Designing a small helical binder for Cse2/CasB

The target is the type I-E CRISPR-associated protein Cse2/CasB from Salinibacter ruber.

Target sequence: MTTENDTTSPPTRQNPIEQFSTFYEKMSNGDQAEVRRGRLSEPFWRALHHIGKAEAPSDRIQQWRVLFQLVAIGGYSRVDFGKALYQANYSEARLTRLLEADEQLADILRRTARQLASADQPANWDAARKLLFYNGDHAERVRIEIAQQYFGTRFQDNNNSDE

Starting binder: MRRRRRDRFKEERKVFFKFLIIMNALDELARAQGNKEAIELADEFKKIANDRNLGASDFEKLIEILKKLKKALERDRRRRR

Backbone model:
Amino acid sequence: MTTENDTTSPPTRQNPIEQFSTFYEKMSNGDQAEVRRGRLSEPFWRALHHIGKAEAPSDRIQQWRVLFQLVAIGGYSRVDFGKALYQANYSEARLTRLLEADEQLADILRRTARQLASADQPANWDAARKLLFYNGDHAERVRIEIAQQYFGTRFQDNNNSDE
Amino acid sequence: MRRRRRDRFKEERKVFFKFLIIMNALDELARAQGNKEAIELADEFKKIANDRNLGASDFEKLIEILKKLKKALERDRRRRR
Repeated sequence: MTTENDTTSPPTRQNPIEQFSTFYEKMSNGDQAEVRRGRLSEPFWRALHHIGKAEAPSDRIQQWRVLFQLVAIGGYSRVDFGKALYQANYSEARLTRLLEADEQLADILRRTARQLASADQPANWDAARKLLFYNGDHAERVRIEIAQQYFGTRFQDNNNSDE
Repeated sequence: MRRRRRDRFKEERKVFFKFLIIMNALDELARAQGNKEAIELADEFKKIANDRNLGASDFEKLIEILKKLKKALERDRRRRR
């Protein structure tokens, strides 16, 4: 007998991107390359199943593909996304484009992941998941939080440079 | 009954982001000048801006702080020139 008869009982209730990151780190180099390329191949489906999202509708599948790609390219950490952007020298102009993006969001995020990778600044991609998945008030609050993180870090930098 | 604040909140977020950009520039200038009045105004702005419960009265306060900060910086810049 098991309590897993409730079909919505995923392995954890934690951040699914963090779950993916742990799983991804254990993949072979070849499987990691497939995920970085954004292929809907066997490693992608294994990872999707591992985080409990195997039943997602097809448009959600594409969003998971992008998110896995972002982690594979840019790396995952618990560093707040807006802070990581500032630390990677992400410009205010690029941040404006990211926060205003609609149909171009996935492309902007992939370019962002490359900039984070170049700067060795892995980030908490759960903010990007929320931007890709949601519209309305929830997405707008995420945008506010990203901006607060970015400028909050910059304000702290300004204070330190006065020393 | 329906809590439809989507369009208004989006516009408030856009305005808020512009305020953060402006405040960052003014904060850098205030600190470069050593302008104590401007630094205190910038710190007040940052406290309000970091509050998760931002409302319409908060945006009005942020606007007024930005106006005061610009004036303080302009007065100091003129004296130094």

All structures here are modeled, so every effect on binding is a prediction rather than a measurement.

What happens when the binder's first helix changes arginine 13 to tryptophan and isoleucine 21 to lysine? The pair is predicted to strengthen binding and becomes the reference for the next trial. Arg13 formed salt bridges with the target's Glu100 and Glu140 but sat near its positive Arg143. Trp13 lies against Leu99, Glu100 and Arg143, plausibly trading repulsion for broad packing. Lys21 keeps isoleucine's contact with the target's Phe151 and also reaches Glu92.

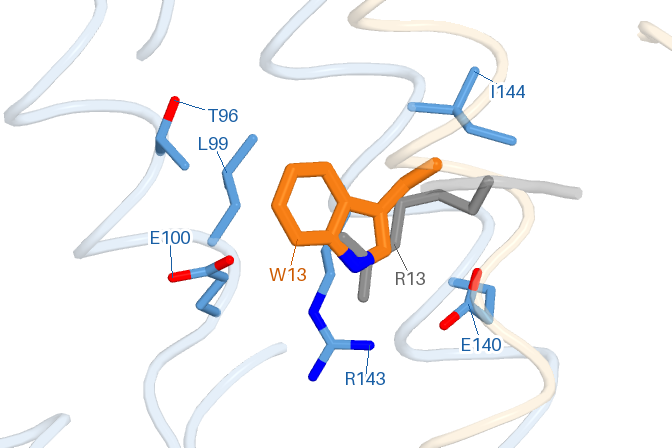
Arginine 13 to tryptophan, with the old side chain gray, the new one orange, and target residues including Leu99, Glu100 and Arg143 blue. The close-ups each come from a single predicted structure, whose polar contacts are dashed; the text goes by what most predictions agree on, which may be fewer bonds.

How about arginine 8 to asparagine, glutamate 12 to aspartate and methionine 23 to tryptophan? This design is far less likely to bind, by the model, which finds no reliable placement for it. In the reference, Glu12 has a backbone hydrogen bond with the target's Glu140, Met23 rests on Phe155, and Arg8 has no lasting contact. Without a dependable structure, the cause stays unclear.

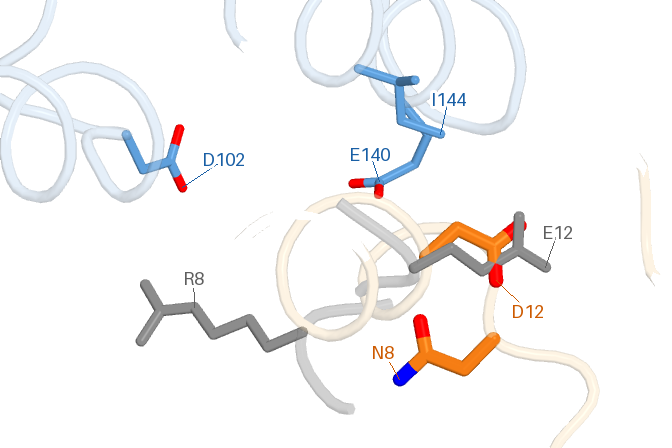
Glutamate 12 to aspartate and arginine 8 to asparagine, with the target's Asp102, Glu140 and Ile144.

What comes of glutamate 12 to proline, phenylalanine 16 to leucine and phenylalanine 17 to valine? Together they are computed to be favorable, and all three join the reference. Pro12 sits against the target's Glu140, removing a negative charge there, and proline often suits the start of a helix. Leu16 only grazes Ile144 and Gln148, while Val17 keeps Phe151 but loses Leu95 and Leu99. The reduced packing does not explain the gain.

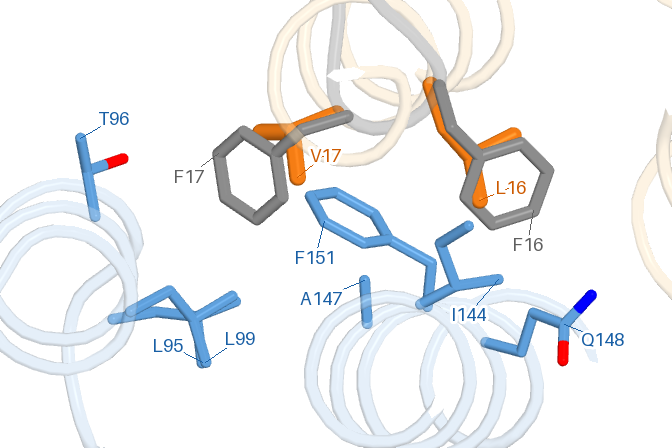
Phenylalanine 17 to valine and phenylalanine 16 to leucine, with target residues including Leu95, Ile144 and Phe151.

Does it matter if aspartate 27 goes to glutamate and aspartate 51 to leucine? Predicted binding is essentially unchanged, and the reference stays. Position 27 barely reaches the target either way. Position 51, in a loop, keeps a hydrogen bond to the target's Gln148 through its backbone, which needs no particular side chain.

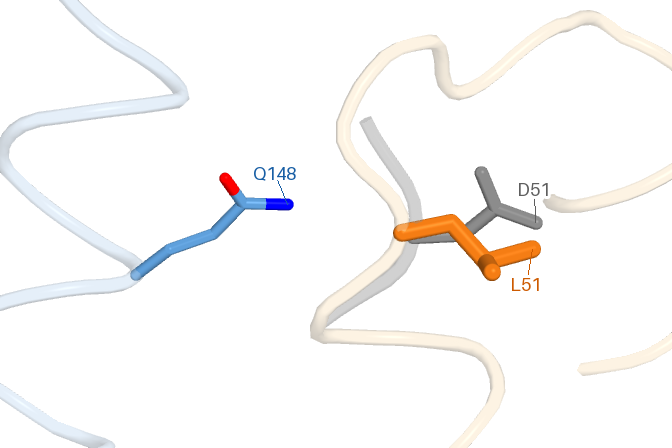
Aspartate 51 to leucine, with the target's Gln148.

What of proline 12 to alanine with arginine 31 to lysine? These are predicted to weaken binding greatly. Ala12 hardly meets the target's Glu140. Lys31 retains the hydrogen bond to Asn159 but loses the salt bridge to Asp162, suggesting that positive charge alone cannot replace arginine's long, forked side chain.

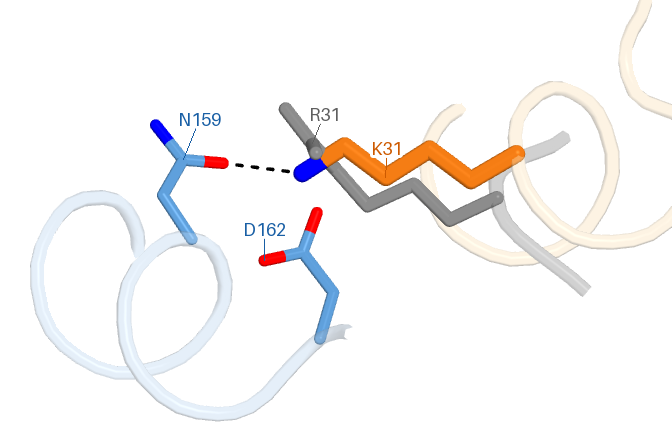
Arginine 31 to lysine, with the target's Asn159 and Asp162.

How does the binder fare with leucine 20 to glycine and arginine 31 to asparagine? The change is computed to be strongly unfavorable. Glycine gives up most of leucine's packing against the target's Phe151 and Phe155, and tends to loosen helices. The short Asn31 holds neither Asn159 nor Asp162. Either loss could be responsible.

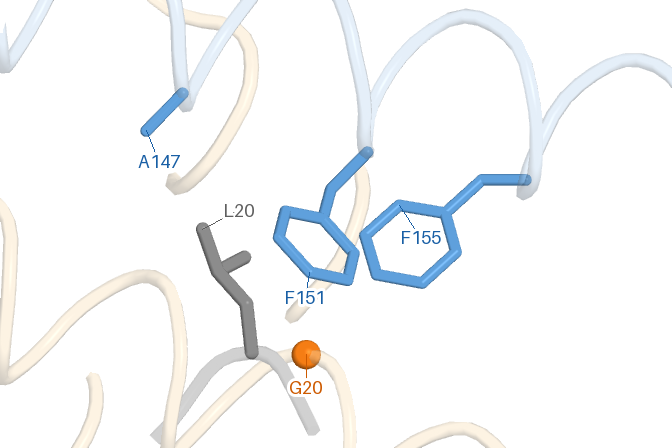
Leucine 20 to glycine, with the target's Ala147, Phe151 and Phe155.

And proline 12 to alanine with leucine 20 to tyrosine? Binding is predicted to weaken. Tyr20 keeps both target phenylalanines and adds Gln148, while Ala12 makes a backbone hydrogen bond with Glu140. The binder's Trp13, however, stops packing against Glu140, so the helix may sit less well.

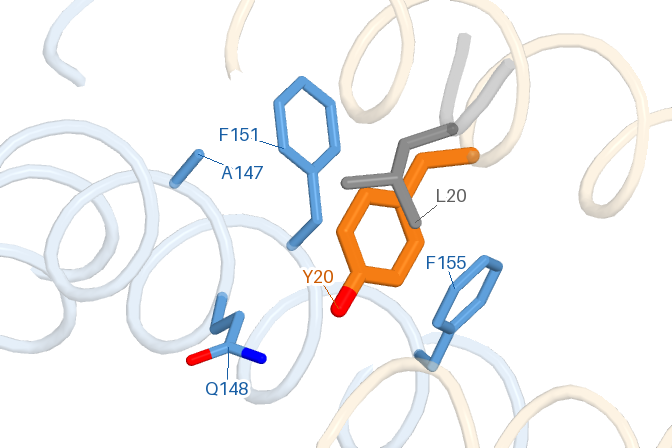
Leucine 20 to tyrosine, with the target's Ala147, Gln148, Phe151 and Phe155.

What follows from lysine 14 to histidine and leucine 20 to glutamine? The model makes binding much less likely. His14 loses lysine's salt bridge with the target's Glu100 and only brushes Thr96. Gln20 still touches Phe151 and Phe155, but its polar amide is probably a poorer partner for those rings than leucine.

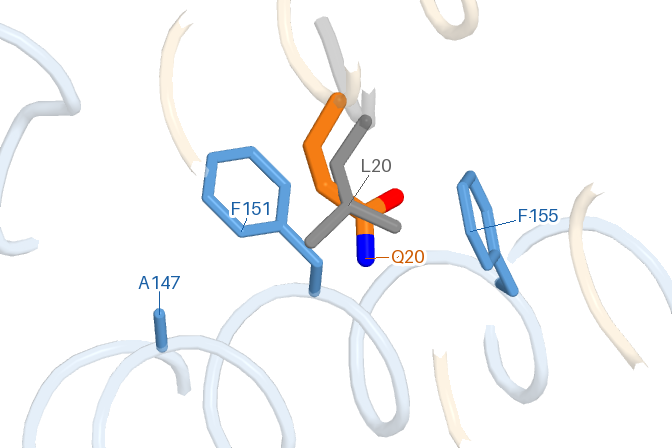
Leucine 20 to glutamine, with the target's Ala147, Phe151 and Phe155.

What about asparagine 24 to glutamate, plus alanine 49 to leucine in the second helix? The pair is computed to be unfavorable. Glu24 gains a salt bridge with the target's Arg154 but drops the hydrogen bond to Asn158. It also meets Phe155, which the binder's Leu20 no longer does, so it may displace useful packing. Leu49 keeps the backbone bond to Gln148.

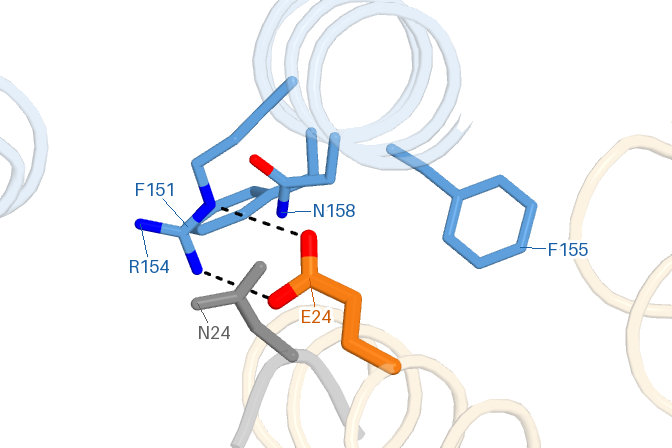
Asparagine 24 to glutamate, with the target's Phe151, Arg154, Phe155 and Asn158.

Where do proline 12 to phenylalanine and arginine 31 to aspartate lead? They are predicted to weaken binding sharply. Despite its size, Phe12 only skims the target's Glu140 and Ile144. Asp31 puts a negative charge beside Asp162, likely turning attraction into repulsion.

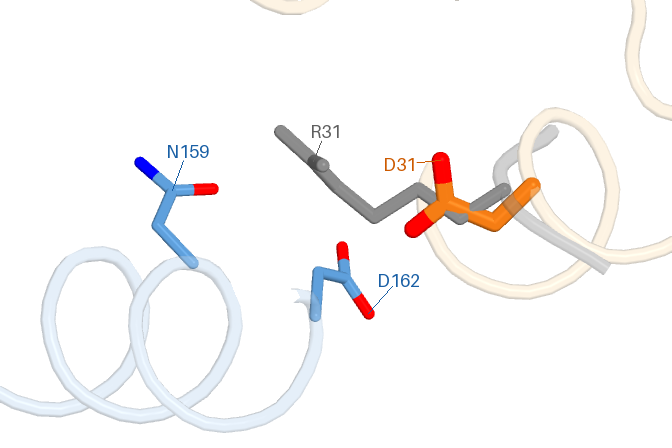
Arginine 31 to aspartate, with the target's Asn159 and Asp162.

What is the effect of glutamate 11 to tyrosine with tryptophan 13 to phenylalanine? The computed effect is highly unfavorable. Position 11 scarcely touches the target's Glu140 before or after. Phe13 keeps most of tryptophan's neighbors but loses Thr96. The smaller ring may fill the site less well, though the contacts hardly explain so large a drop.

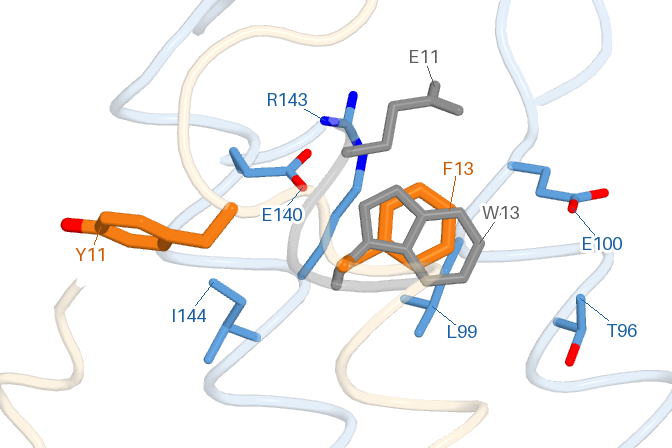
Tryptophan 13 to phenylalanine and glutamate 11 to tyrosine, with target residues including Thr96, Leu99 and Glu140.

How do proline 12 to methionine, lysine 21 to phenylalanine and aspartate 27 to alanine combine? The result is far less likely to bind, by the model, and has no trustworthy bound structure. The reference has Pro12 on the target's Glu140, Lys21 on Glu92 and Phe151, and Asp27 just brushing Asn158. Which replacement matters cannot be told.

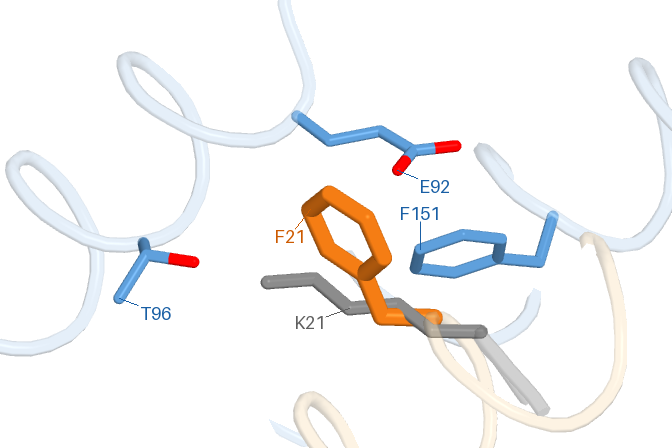
Lysine 21 to phenylalanine, with the target's Glu92, Thr96 and Phe151.

What if tryptophan 13 to phenylalanine comes with valine 17 to leucine? This is predicted to weaken binding. Phe13 again loses the target's Thr96, while Leu17 picks it up and keeps Phe151. Other packing grows nearby, so the contacts give no clear explanation, but both Phe13 designs point toward a preference for tryptophan.

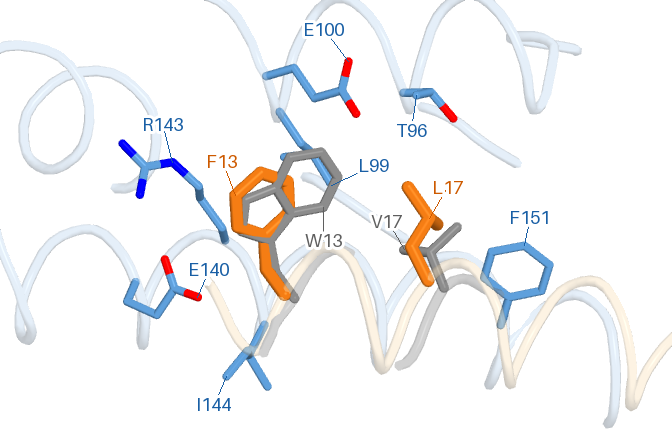
Tryptophan 13 to phenylalanine and valine 17 to leucine, with target residues including Thr96, Leu99 and Phe151.

What do glutamate 28 to isoleucine and alanine 49 to glutamate bring? The model finds them unfavorable. Ile28 presses against the target's Asn158, which glutamate only grazed, and Glu49 preserves the backbone bond to Gln148. No contact is lost, so the cost may lie within the binder's own helices.

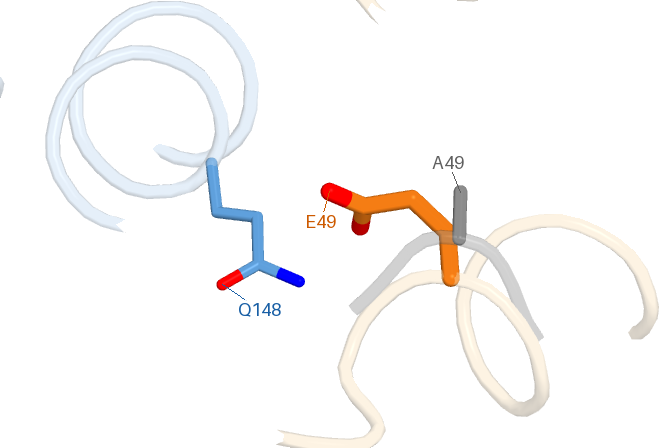
Alanine 49 to glutamate, with the target's Gln148.

How do glutamate 11 to lysine and alanine 49 to glycine turn out? Binding is predicted to weaken substantially. The contacts do not show why: position 11 still barely reaches the target's Glu140, and the backbone bond from position 49 to Gln148 survives. Glycine's flexibility might unsettle the second helix.

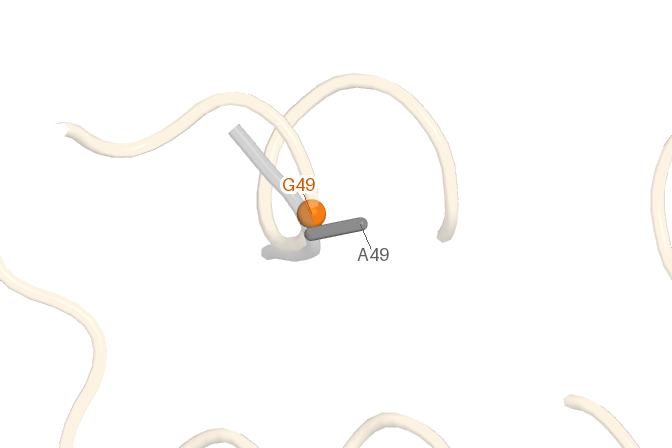
Alanine 49 to glycine, with no target residue near enough to be drawn.

What about valine 17 to leucine with lysine 21 to asparagine? This design is less likely to bind, by the model. Leu17 again adds the target's Thr96, and Asn21 still touches Glu92 and Phe151. Losing a positive charge beside Glu92 could matter, though Leu17 has now appeared in two unfavorable designs.

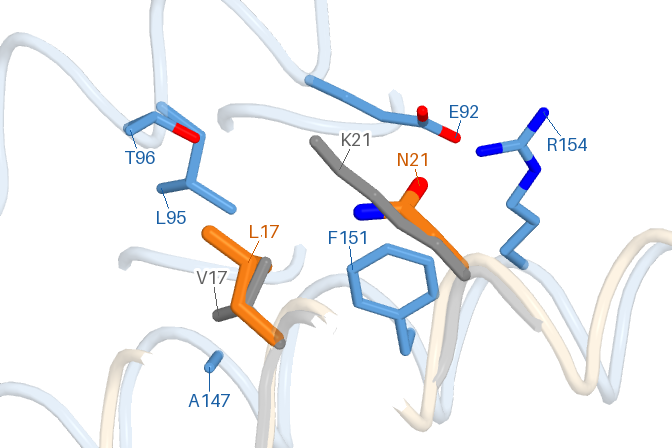
Valine 17 to leucine and lysine 21 to asparagine, with target residues including Glu92, Thr96 and Phe151.

What happens with asparagine 50 to methionine and aspartate 51 to leucine? They are predicted to strengthen binding, and both enter the reference. Asn50 hardly touched the target's Gln148, whereas the longer, nonpolar Met50 lies across Gln148, Gly152 and Phe155. Leu51 keeps its backbone bond and made little difference in its earlier pairing, so methionine is the likelier source of the gain.

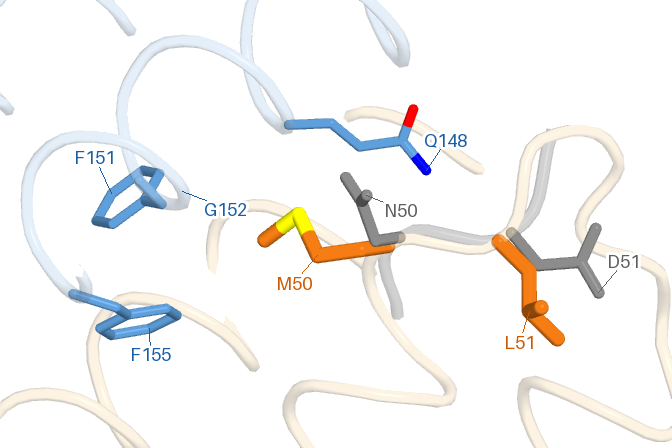
Asparagine 50 to methionine and aspartate 51 to leucine, with the target's Gln148, Phe151, Gly152 and Phe155.

How does the binder respond to arginine 31 to methionine and alanine 49 to leucine? The pair is computed to be very unfavorable. Met31 has length but no charge or hydrogen-bond donor, and loses arginine's links to the target's Asn158, Asn159 and Asp162, a likely cause. Leu49 again keeps the backbone bond to Gln148.

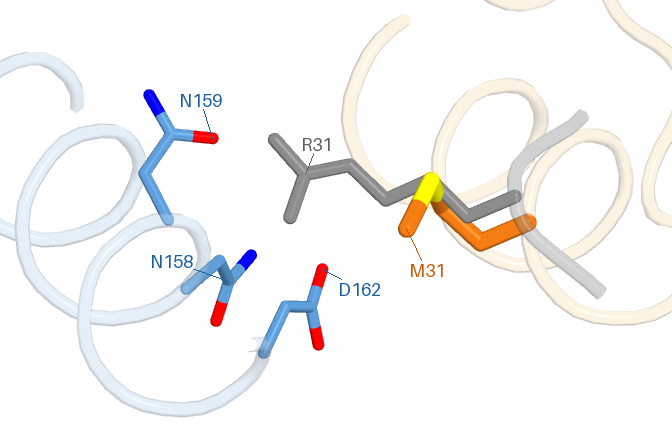
Arginine 31 to methionine, with the target's Asn158, Asn159 and Asp162.

The best design carries the replacements Pro12, Trp13, Leu16, Val17, Lys21, Met50 and Leu51. Its modeled interface is confident, and it is predicted to be far more likely to bind than the start.

Final binder: MRRRRRDRFKEPWKVLVKFLKIMNALDELARAQGNKEAIELADEFKKIAMLRNLGASDFEKLIEILKKLKKALERDRRRRR

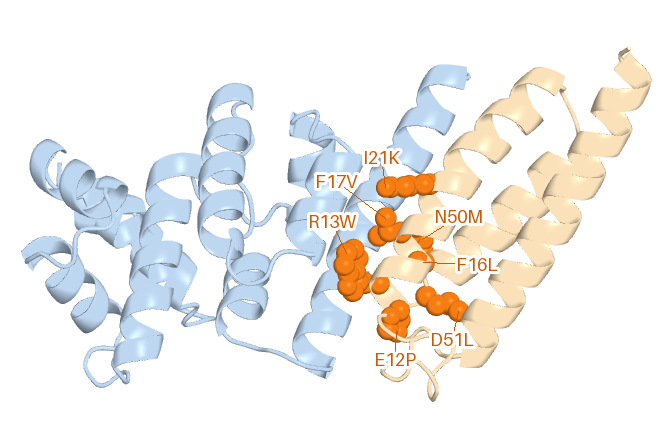
The final complex, with the target pale blue, the binder pale orange and the changed side chains as orange spheres.

Because replacements always came in groups, the preferences at single positions are inferences. The predictions favor a first helix anchored near both ends. At one end, Trp13 spreads a large ring over the target's Leu99, Glu100, Glu140 and Arg143, with Pro12 alongside. At the other, Arg31 bonds to Asn158, Asn159 and Asp162, and every design replacing it is predicted to bind far more weakly.

Between these anchors, the target's Phe151 and Phe155 appear to want medium-sized nonpolar side chains: Leu20, Met23 and the second helix's Met50. Polar partners line this patch, with Lys21 beside the target's Glu92 and Thr96, and Asn24 hydrogen bonding to Arg154 and Asn158. Binder positions 49 and 51 hold Gln148 through their backbones, with alanine favored at 49.

The predictions argue against shrinking Trp13, putting glycine or a polar side chain at position 20, and placing an acid beside the target's Asp162. Extra contacts are no guarantee either, since Leu17, Tyr20 and Ile28 all add packing in designs computed to be less favorable.